The target was a cupin-superfamily mannose-6-phosphate isomerase from Bacillota.

Target sequence: MYYNPYPCPHWGNPPLFPPDYWRPPLIDLKDYGADPFVVNIEEATLQNPNFRTALWTGKHLQLTLMSIEIGDDIGLEVHPDVDQFLRIEQGQGIVLMGDNKNNLYFQRRVSDNYAIFVPAGIWHNVINTGCTPLKLYSIYAPPEHPHGTIHRTKADAEKAKERKSY

Starting nanobody, numbered sequentially along the chain: EVQLVESGGGLVQPGGSLTLSCAASGFTVSSYMMAWYRQAPGKKRELVAGITIDGDTFYMDSVKGRFTISRDNAKNSVYLQMNSLRAEDTAVYYCARWGASDGGGTASKHWGQGTLVTVSS

Co-folded model of the target and the binder:
């Protein structure tokens, strides 16, 4: 899907200058919560260069944008009191889920437009098996990460997790 | 004790073939997603291929059509058949089990010791 960024004369021919490829508006990626907010979520997700960027943190839910390097993964984890939704905007992957870290019995391929539902207490991971960065967003209910969280790399996210003192 | 022992690496000419084996002990290979990774000198370890519990397989683009992962539940082993080998396939190949290791809360894989594959004329 795209739009024509300029009006053209209508003399029955293509525009006097050819339209360039569609260019989405740049989005200032920061945490807008908990103010009212509207965004093109596909464009925000595709523009995100970070492993994790919190886009909106409220009282009851949080949306983060994620980018997973080729052949890498989100990291095996569990959220005892948080349901999590993920939506793949671009790429190919495999989702793993199970009732403990040594029994990931649920394994499914995912790609563009797939939704992933992770119940509270379920161990999970998502692996990028594609040839491009895996672009997705995640919604946590209730919020999982501090307001304004940015993890530029997976290693940064791992350091932040260790500081929480499990 | 969980152990993964890779074998079958060696020196091969471009266009040649090798079969890598991964013998597992301490767990049943059919109960986990199993994968092959490789690490070339000076590069980070990268995913090559995997096989799910249900036997579904996937391959990274760099090896698709040339490599085949398989599993033998009776021998508790995983294999990587490598055909049409190229110089860029030169690496140490590692067998991996997806799932927690015994090493910490952030670990998501258990690794073997690796087997060296060298593709050179």
């Amino acid at each position: 899907m795209y739009y024509n960024p300029y009006p053209c004369p209508h003399w029955g021919n293509p525009p006097l200058f050819p339209p360039d490829y569609w260019r989405p508006p740049l989005i200032d990626l920061k945490d807008y919560g908990a103010d009212p907010f509207v965004v093109n979520i596909e464009e925000a997700t595709l523009q995100n260069p970070n492993f994790r960027t919190a886009l909106w943190t409220g009282k009851h839910l949080q949306l983060t944008l994620m980018s997973i390097e080729i052949g890498d993964d989100i990291g095996l984890e569990v959220h005892p009191d948080v349901d999590q939704f993920l939506r793949i905007e671009q790429g190919q992957g495999i989702v793993l889920m199970g009732d403990n870290k040594n029994n990931l019995y649920f394994q499914r391929r995912v790609s563009d437009n797939y939704a992933i539902f992770v119940p509270a207490g379920i161990w999970h991971n998502v692996i990028n098996t594609g040839c491009t960065p895996l672009k997705l967003y995640s919604i946590y209910a209730p919020p999982e990460h501090p307001h304004g969280t940015i993890h530029r790399t997976k290693a940064d996210a791992e350091k932040a997790k260790e500081r929480k003192s499990y | 004790e969980v152990q993964l022992v890779e074998s079958g690496g060696g020196l091969v000419q471009p266009g040649g073939s090798l079969t890598l084996s991964c013998a597992a002990s301490g767990f049943t290979v059919s109960s986990y997603m199993m994968a092959w990774y490789r690490q070339a000198p000076g590069k980070k370890r990268e995913l090559v291929a995997g096989i799910t519990i249900d036997g579904d397989t996937f391959y990274m683009d760099s090896v698709k059509g040339r490599f085949t992962i398989s599993r033998d539940n009776a021998k508790n082993s995983v294999y990587l058949q490598m055909n049409s080998l190229r110089a860029e396939d030169t690496a140490v190949y590692y067998c991996a089990r997806w799932g927690a290791s015994d090493g910490g809360g952030t670990a998501s894989k258990h690794w073997g010791q690796g087997t060296l594959v060298t593709v050179s004329s």

All structures and outcomes here were computed, and none was confirmed by experiment.

The first candidate carried Arg97Gln in the nanobody's CDR3, where the arginine only grazed the target's Asn102. Predicted binding was sharply reduced, and the model could no longer place the nanobody with confidence. So light a contact did not explain the loss, though the arginine may have helped hold the loop in shape.

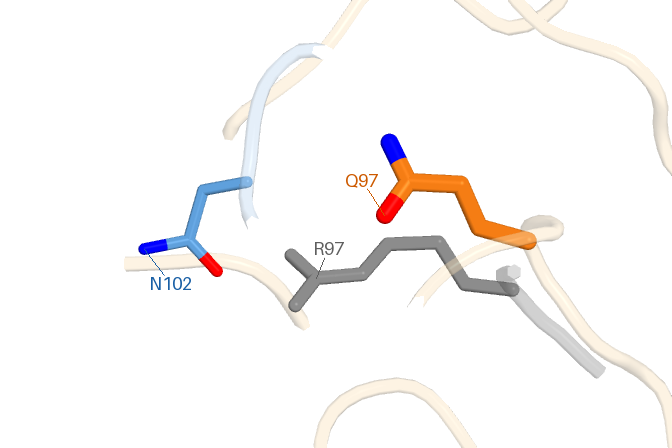
Arg97Gln beside target Asn102, with the old side chain in gray, the new one in orange and the target residue in blue. Throughout, dashed lines are the polar contacts of just the one model drawn; only those that persist from model to model count as bonds in the text.

Lys109Asn, also made on the starting design, replaced a CDR3 lysine that lightly touched the target's Asp73. Predicted affinity fell steeply, and no reliable binding position emerged. Losing a positive charge near the aspartate might have mattered in this sequence, but the faint contact was thin evidence for that.

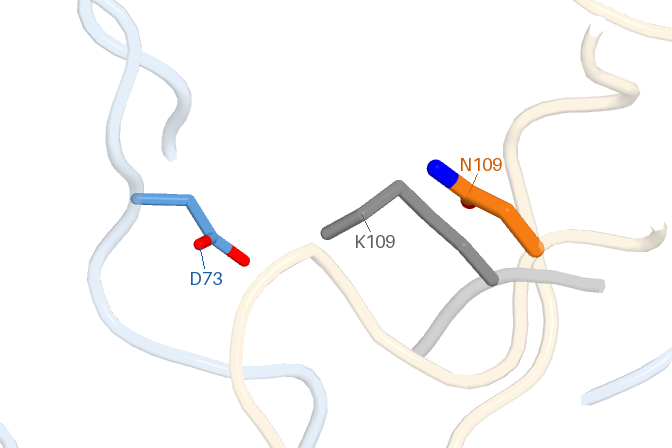
Lys109Asn shown with target Asp73.

In CDR1, Tyr32Leu removed a tyrosine that lay against the target's Asn102 and hydrogen bonded to its backbone. By the model, this candidate was less likely to bind than the starting design. Its placement was uncertain, but leucine has neither a flat ring nor a hydroxyl, so it probably could not engage the asparagine in the same way.

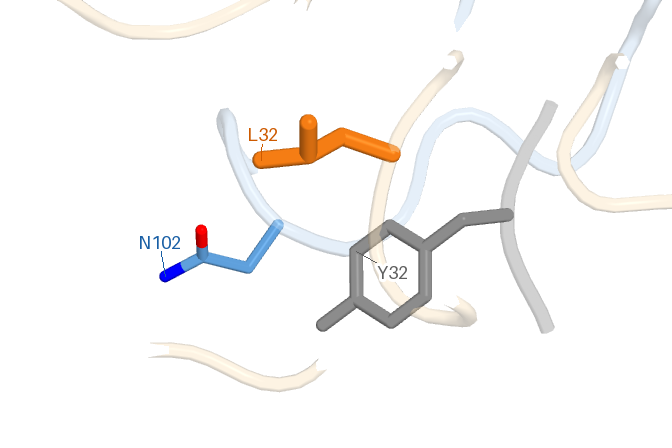
Tyr32Leu next to target Asn102.

Trp98Tyr changed the CDR3 residue that rested on the target's Asp73, Leu96 and Ile127. Predicted binding was improved, and this candidate became the baseline. The tyrosine kept the hydrophobic contacts with Leu96 and Ile127 and no longer pressed on Asp73. Elsewhere, the nanobody's Met33 reached target Leu96 and its Ser108 hydrogen bonded to the backbone of target Leu76, although its Lys109 came near the like charge of target Lys154. The smaller ring may have let the neighbouring residues settle more closely.

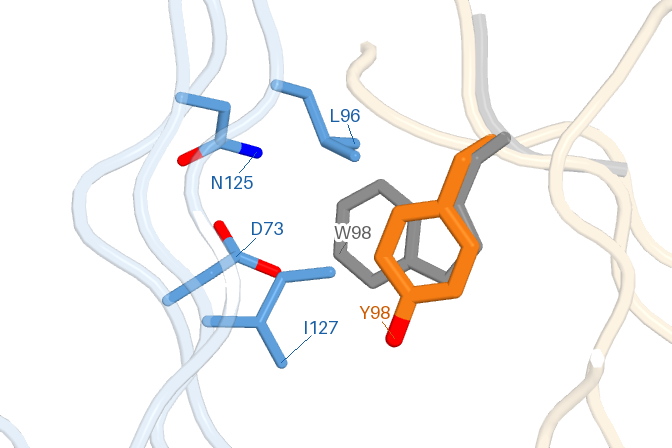
Trp98Tyr among target Asp73, Leu96, Asn125 and Ile127.

With Tyr98 carried forward, Phe58Leu altered a CDR2 residue that sat against the target's Ile94 and Thr129. Predicted affinity dropped a long way. Leucine touched the same partners, and the nanobody's Ser108 added a contact with target Gly75, so the contacts alone did not account for the result. A broad aromatic ring perhaps covered this patch better than a branched chain.

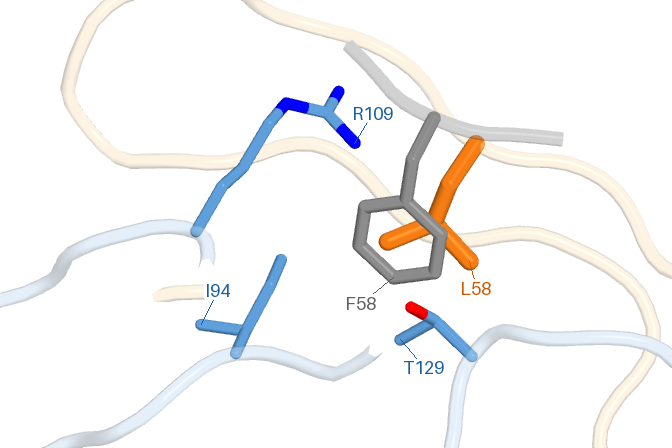
Phe58Leu with target Ile94, Arg109 and Thr129.

Gly104Asp put a charge at a CDR3 position that had no consistent contact with the target. Predicted binding was essentially unchanged, and the baseline kept its glycine. The aspartate found no lasting partner either, which suggested that this part of the loop lay outside the interface.

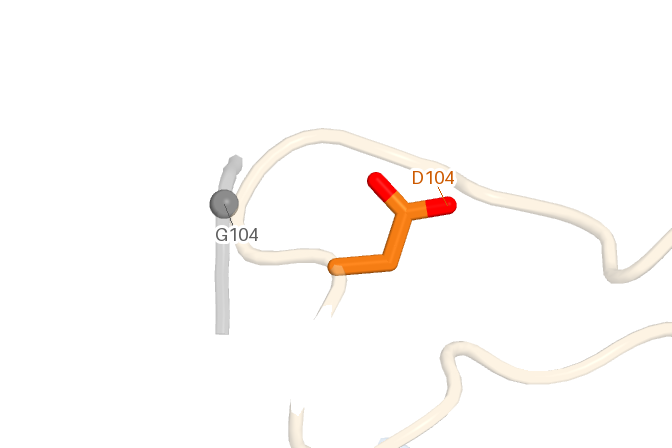
Gly104Asp, with the earlier nanobody overlaid on the new pose and no target residue near enough to draw.

Phe58Tyr added a hydroxyl to the CDR2 ring that lay on the target's Ile94 and Thr129. The model rated this candidate far less likely to bind than the baseline and gave no trustworthy complex. The hydroxyl may have lacked room or been buried without a partner. Taken with the leucine result, this pointed to a site suited to a plain, nonpolar ring.

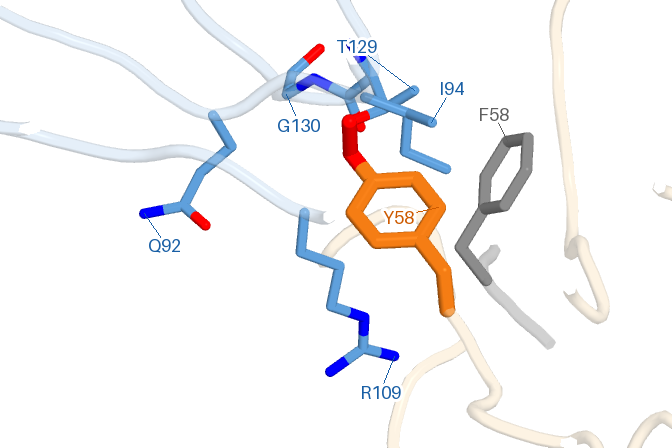
Phe58Tyr amid target Gln92, Ile94, Arg109, Thr129 and Gly130.

Tyr98Val exchanged the CDR3 ring lying over the target's Leu96 and Ile127 for a small branched side chain. Predicted binding was greatly reduced. Valine only skimmed those residues, and the nanobody shifted. Its Met33 lost contact with target Ile127, while its Ala100 and Ser108 lost their hydrogen bonds to the backbones of target Lys101 and Leu76, respectively. Valine was probably too short for a space that tryptophan could occupy and tyrosine fitted best.

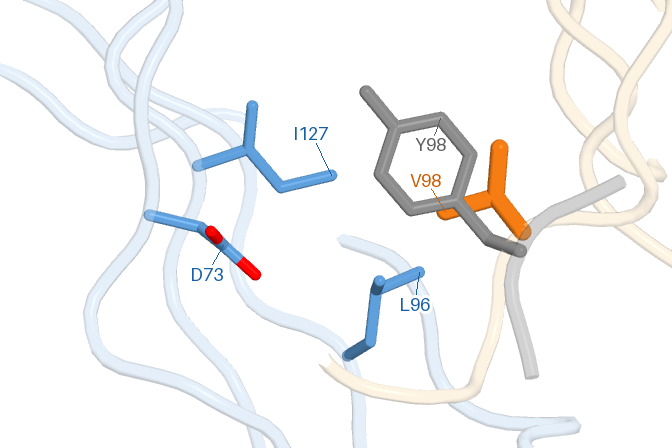
Tyr98Val facing target Asp73, Leu96 and Ile127.

Met33Val changed the CDR1 side chain that stretched across the target's Ile94, Leu96 and Ile127, a hydrophobic patch on its strands. Predicted affinity fell far below the baseline's, and the model found no dependable arrangement of the chains. Valine is also hydrophobic, but it is short and branches next to the backbone, so it likely lacked the reach.

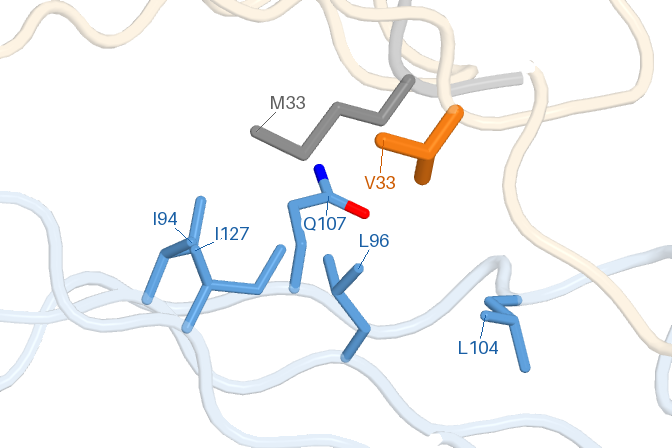
Met33Val near target Ile94, Leu96, Leu104, Gln107 and Ile127.

In CDR2, Thr52Leu replaced a threonine that just brushed the target's Ile94 and Gln107. Predicted affinity rose, and Leu52 joined Tyr98 in the baseline. The leucine made a fuller contact with Ile94. A longer, nonpolar side chain plausibly filled space at the edge of the hydrophobic patch that threonine had left open.

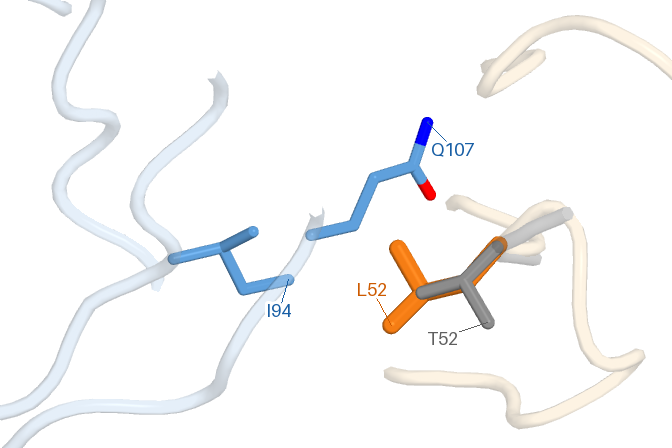
Thr52Leu alongside target Ile94 and Gln107.

Lys109Asn was then tried on this baseline, where the CDR3 lysine formed a salt bridge with the target's Asp73 and sat near its Lys154. Predicted binding stayed about level, so the lysine was retained. Asparagine made no persistent contact. The nanobody's Tyr98 gained hydrogen bonds to target Asp73 and Asn125, while its Ala100 and Ser108 lost theirs to the target's backbone. These trades may have cancelled, as may the removal of both an attraction and a repulsion. The same change had been very costly in the starting design, so Tyr98 and Leu52 perhaps made the interface less dependent on this lysine.

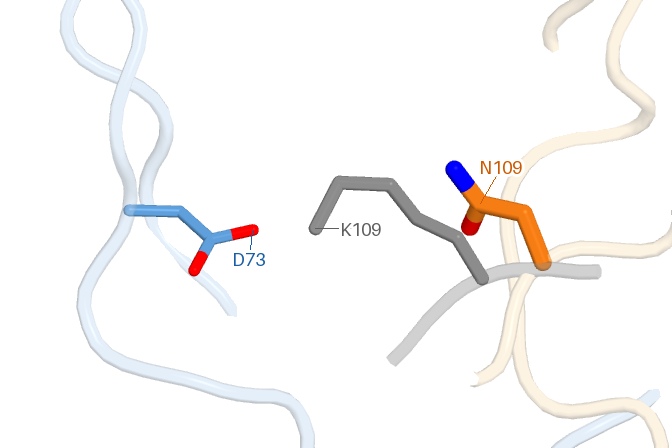
Lys109Asn in the vicinity of target Asp73.

Ser108Asn altered the adjacent CDR3 residue, which hydrogen bonded to the backbone of the target's Leu76. By the model, the candidate was about as likely to bind as the baseline, and the change was not kept. Asparagine leaned on Leu76 without that bond, apparently swapping one modest interaction for another.

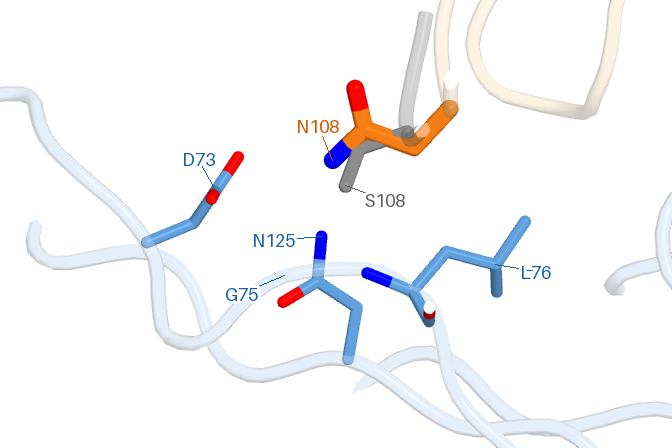
Ser108Asn with target Asp73, Gly75, Leu76 and Asn125.

Ile53Met changed a CDR2 residue that nestled against the target's Tyr105 and Gln107 and bonded to the latter through its own backbone. Predicted affinity held roughly steady, and isoleucine stayed. Methionine preserved all of these contacts, probably because it offered similar nonpolar bulk and the hydrogen bond did not involve the side chain.

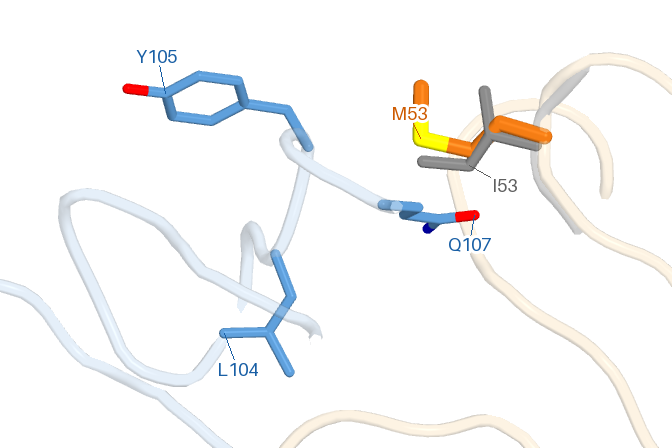
Ile53Met beside target Leu104, Tyr105 and Gln107.

Met33Leu returned to the CDR1 methionine spanning the target's Ile94, Leu96 and Ile127. Predicted binding was improved, making this the new baseline. Leucine touched those residues and target Gln107 only lightly, so closer packing did not explain the gain. It may have kept enough reach for the patch while being less flexible than methionine.

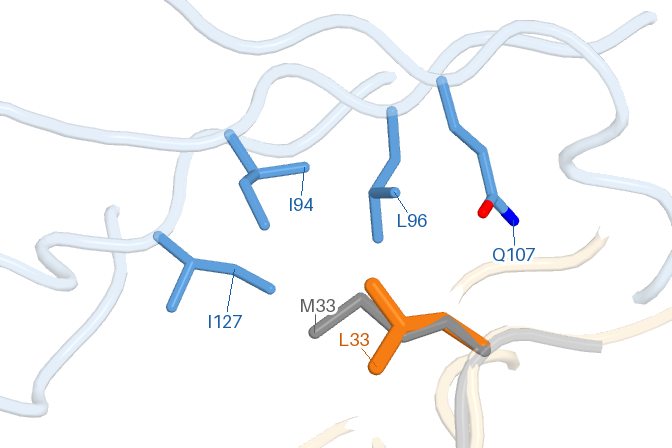
Met33Leu opposite target Ile94, Leu96, Gln107 and Ile127.

Leu33Val shortened that leucine, which had been in glancing contact with the target's Ile94, Leu96, Gln107 and Ile127. The candidate was much less likely to bind, by the model. Valine settled on target Leu96, and the nanobody moved. Its Tyr98 lost contact with Leu96, its Ile53 slid from target Tyr105 to Leu104, and its Tyr32 bonded to the side chain of target Asn102 instead of the backbone. As with Met33Val, short reach was a likely cause, here seemingly pulling the other contacts out of register.

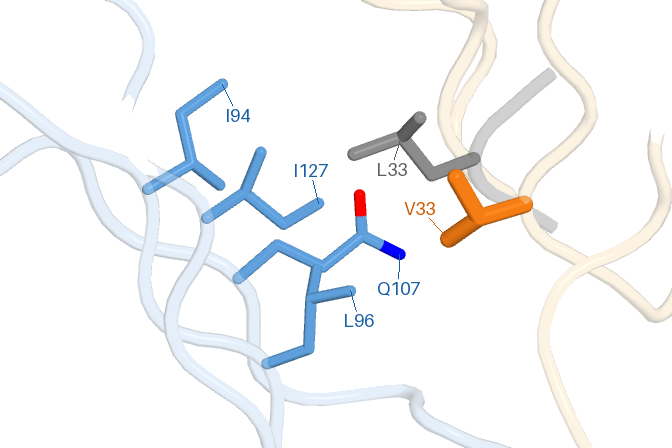
Leu33Val shown with target Ile94, Leu96, Gln107 and Ile127.

The best design overall combined Trp98Tyr, Thr52Leu and Met33Leu. Its predicted binding was greatly improved over the start, and its interface was modelled with confidence.

Final sequence: EVQLVESGGGLVQPGGSLTLSCAASGFTVSSYLMAWYRQAPGKKRELVAGILIDGDTFYMDSVKGRFTISRDNAKNSVYLQMNSLRAEDTAVYYCARYGASDGGGTASKHWGQGTLVTVSS

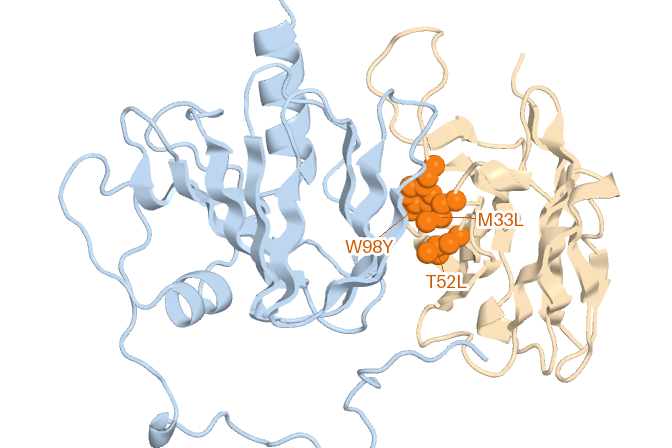
The whole final complex, with the target in pale blue, the nanobody in pale orange and the side chains that differ from the start as orange spheres.

Above all, the predictions favored well-sized side chains over the target's hydrophobic Ile94, Leu96 and Ile127. On the nanobody, that meant an aromatic ring at position 98, preferably tyrosine, phenylalanine at 58, and leucine at both 33 and 52. Around this core, the nanobody's Tyr32 and Asp102 hydrogen bonded to target Asn102, and its Asp56 formed a salt bridge with target Arg109. The backbones of its Ile53, Thr57 and Ala100 bonded to target Gln107, Arg109 and Lys101, respectively.

The model also favored keeping the nanobody's Tyr32 and Arg97, the latter despite its minimal contact. It tolerated methionine at 53, aspartate at 104 and asparagine at 108, but accepted asparagine at 109 only once Tyr98 and Leu52 were present. At the core, it argued strongly against valine at 33 or 98, and against either removing the ring of Phe58 or adding a hydroxyl to it.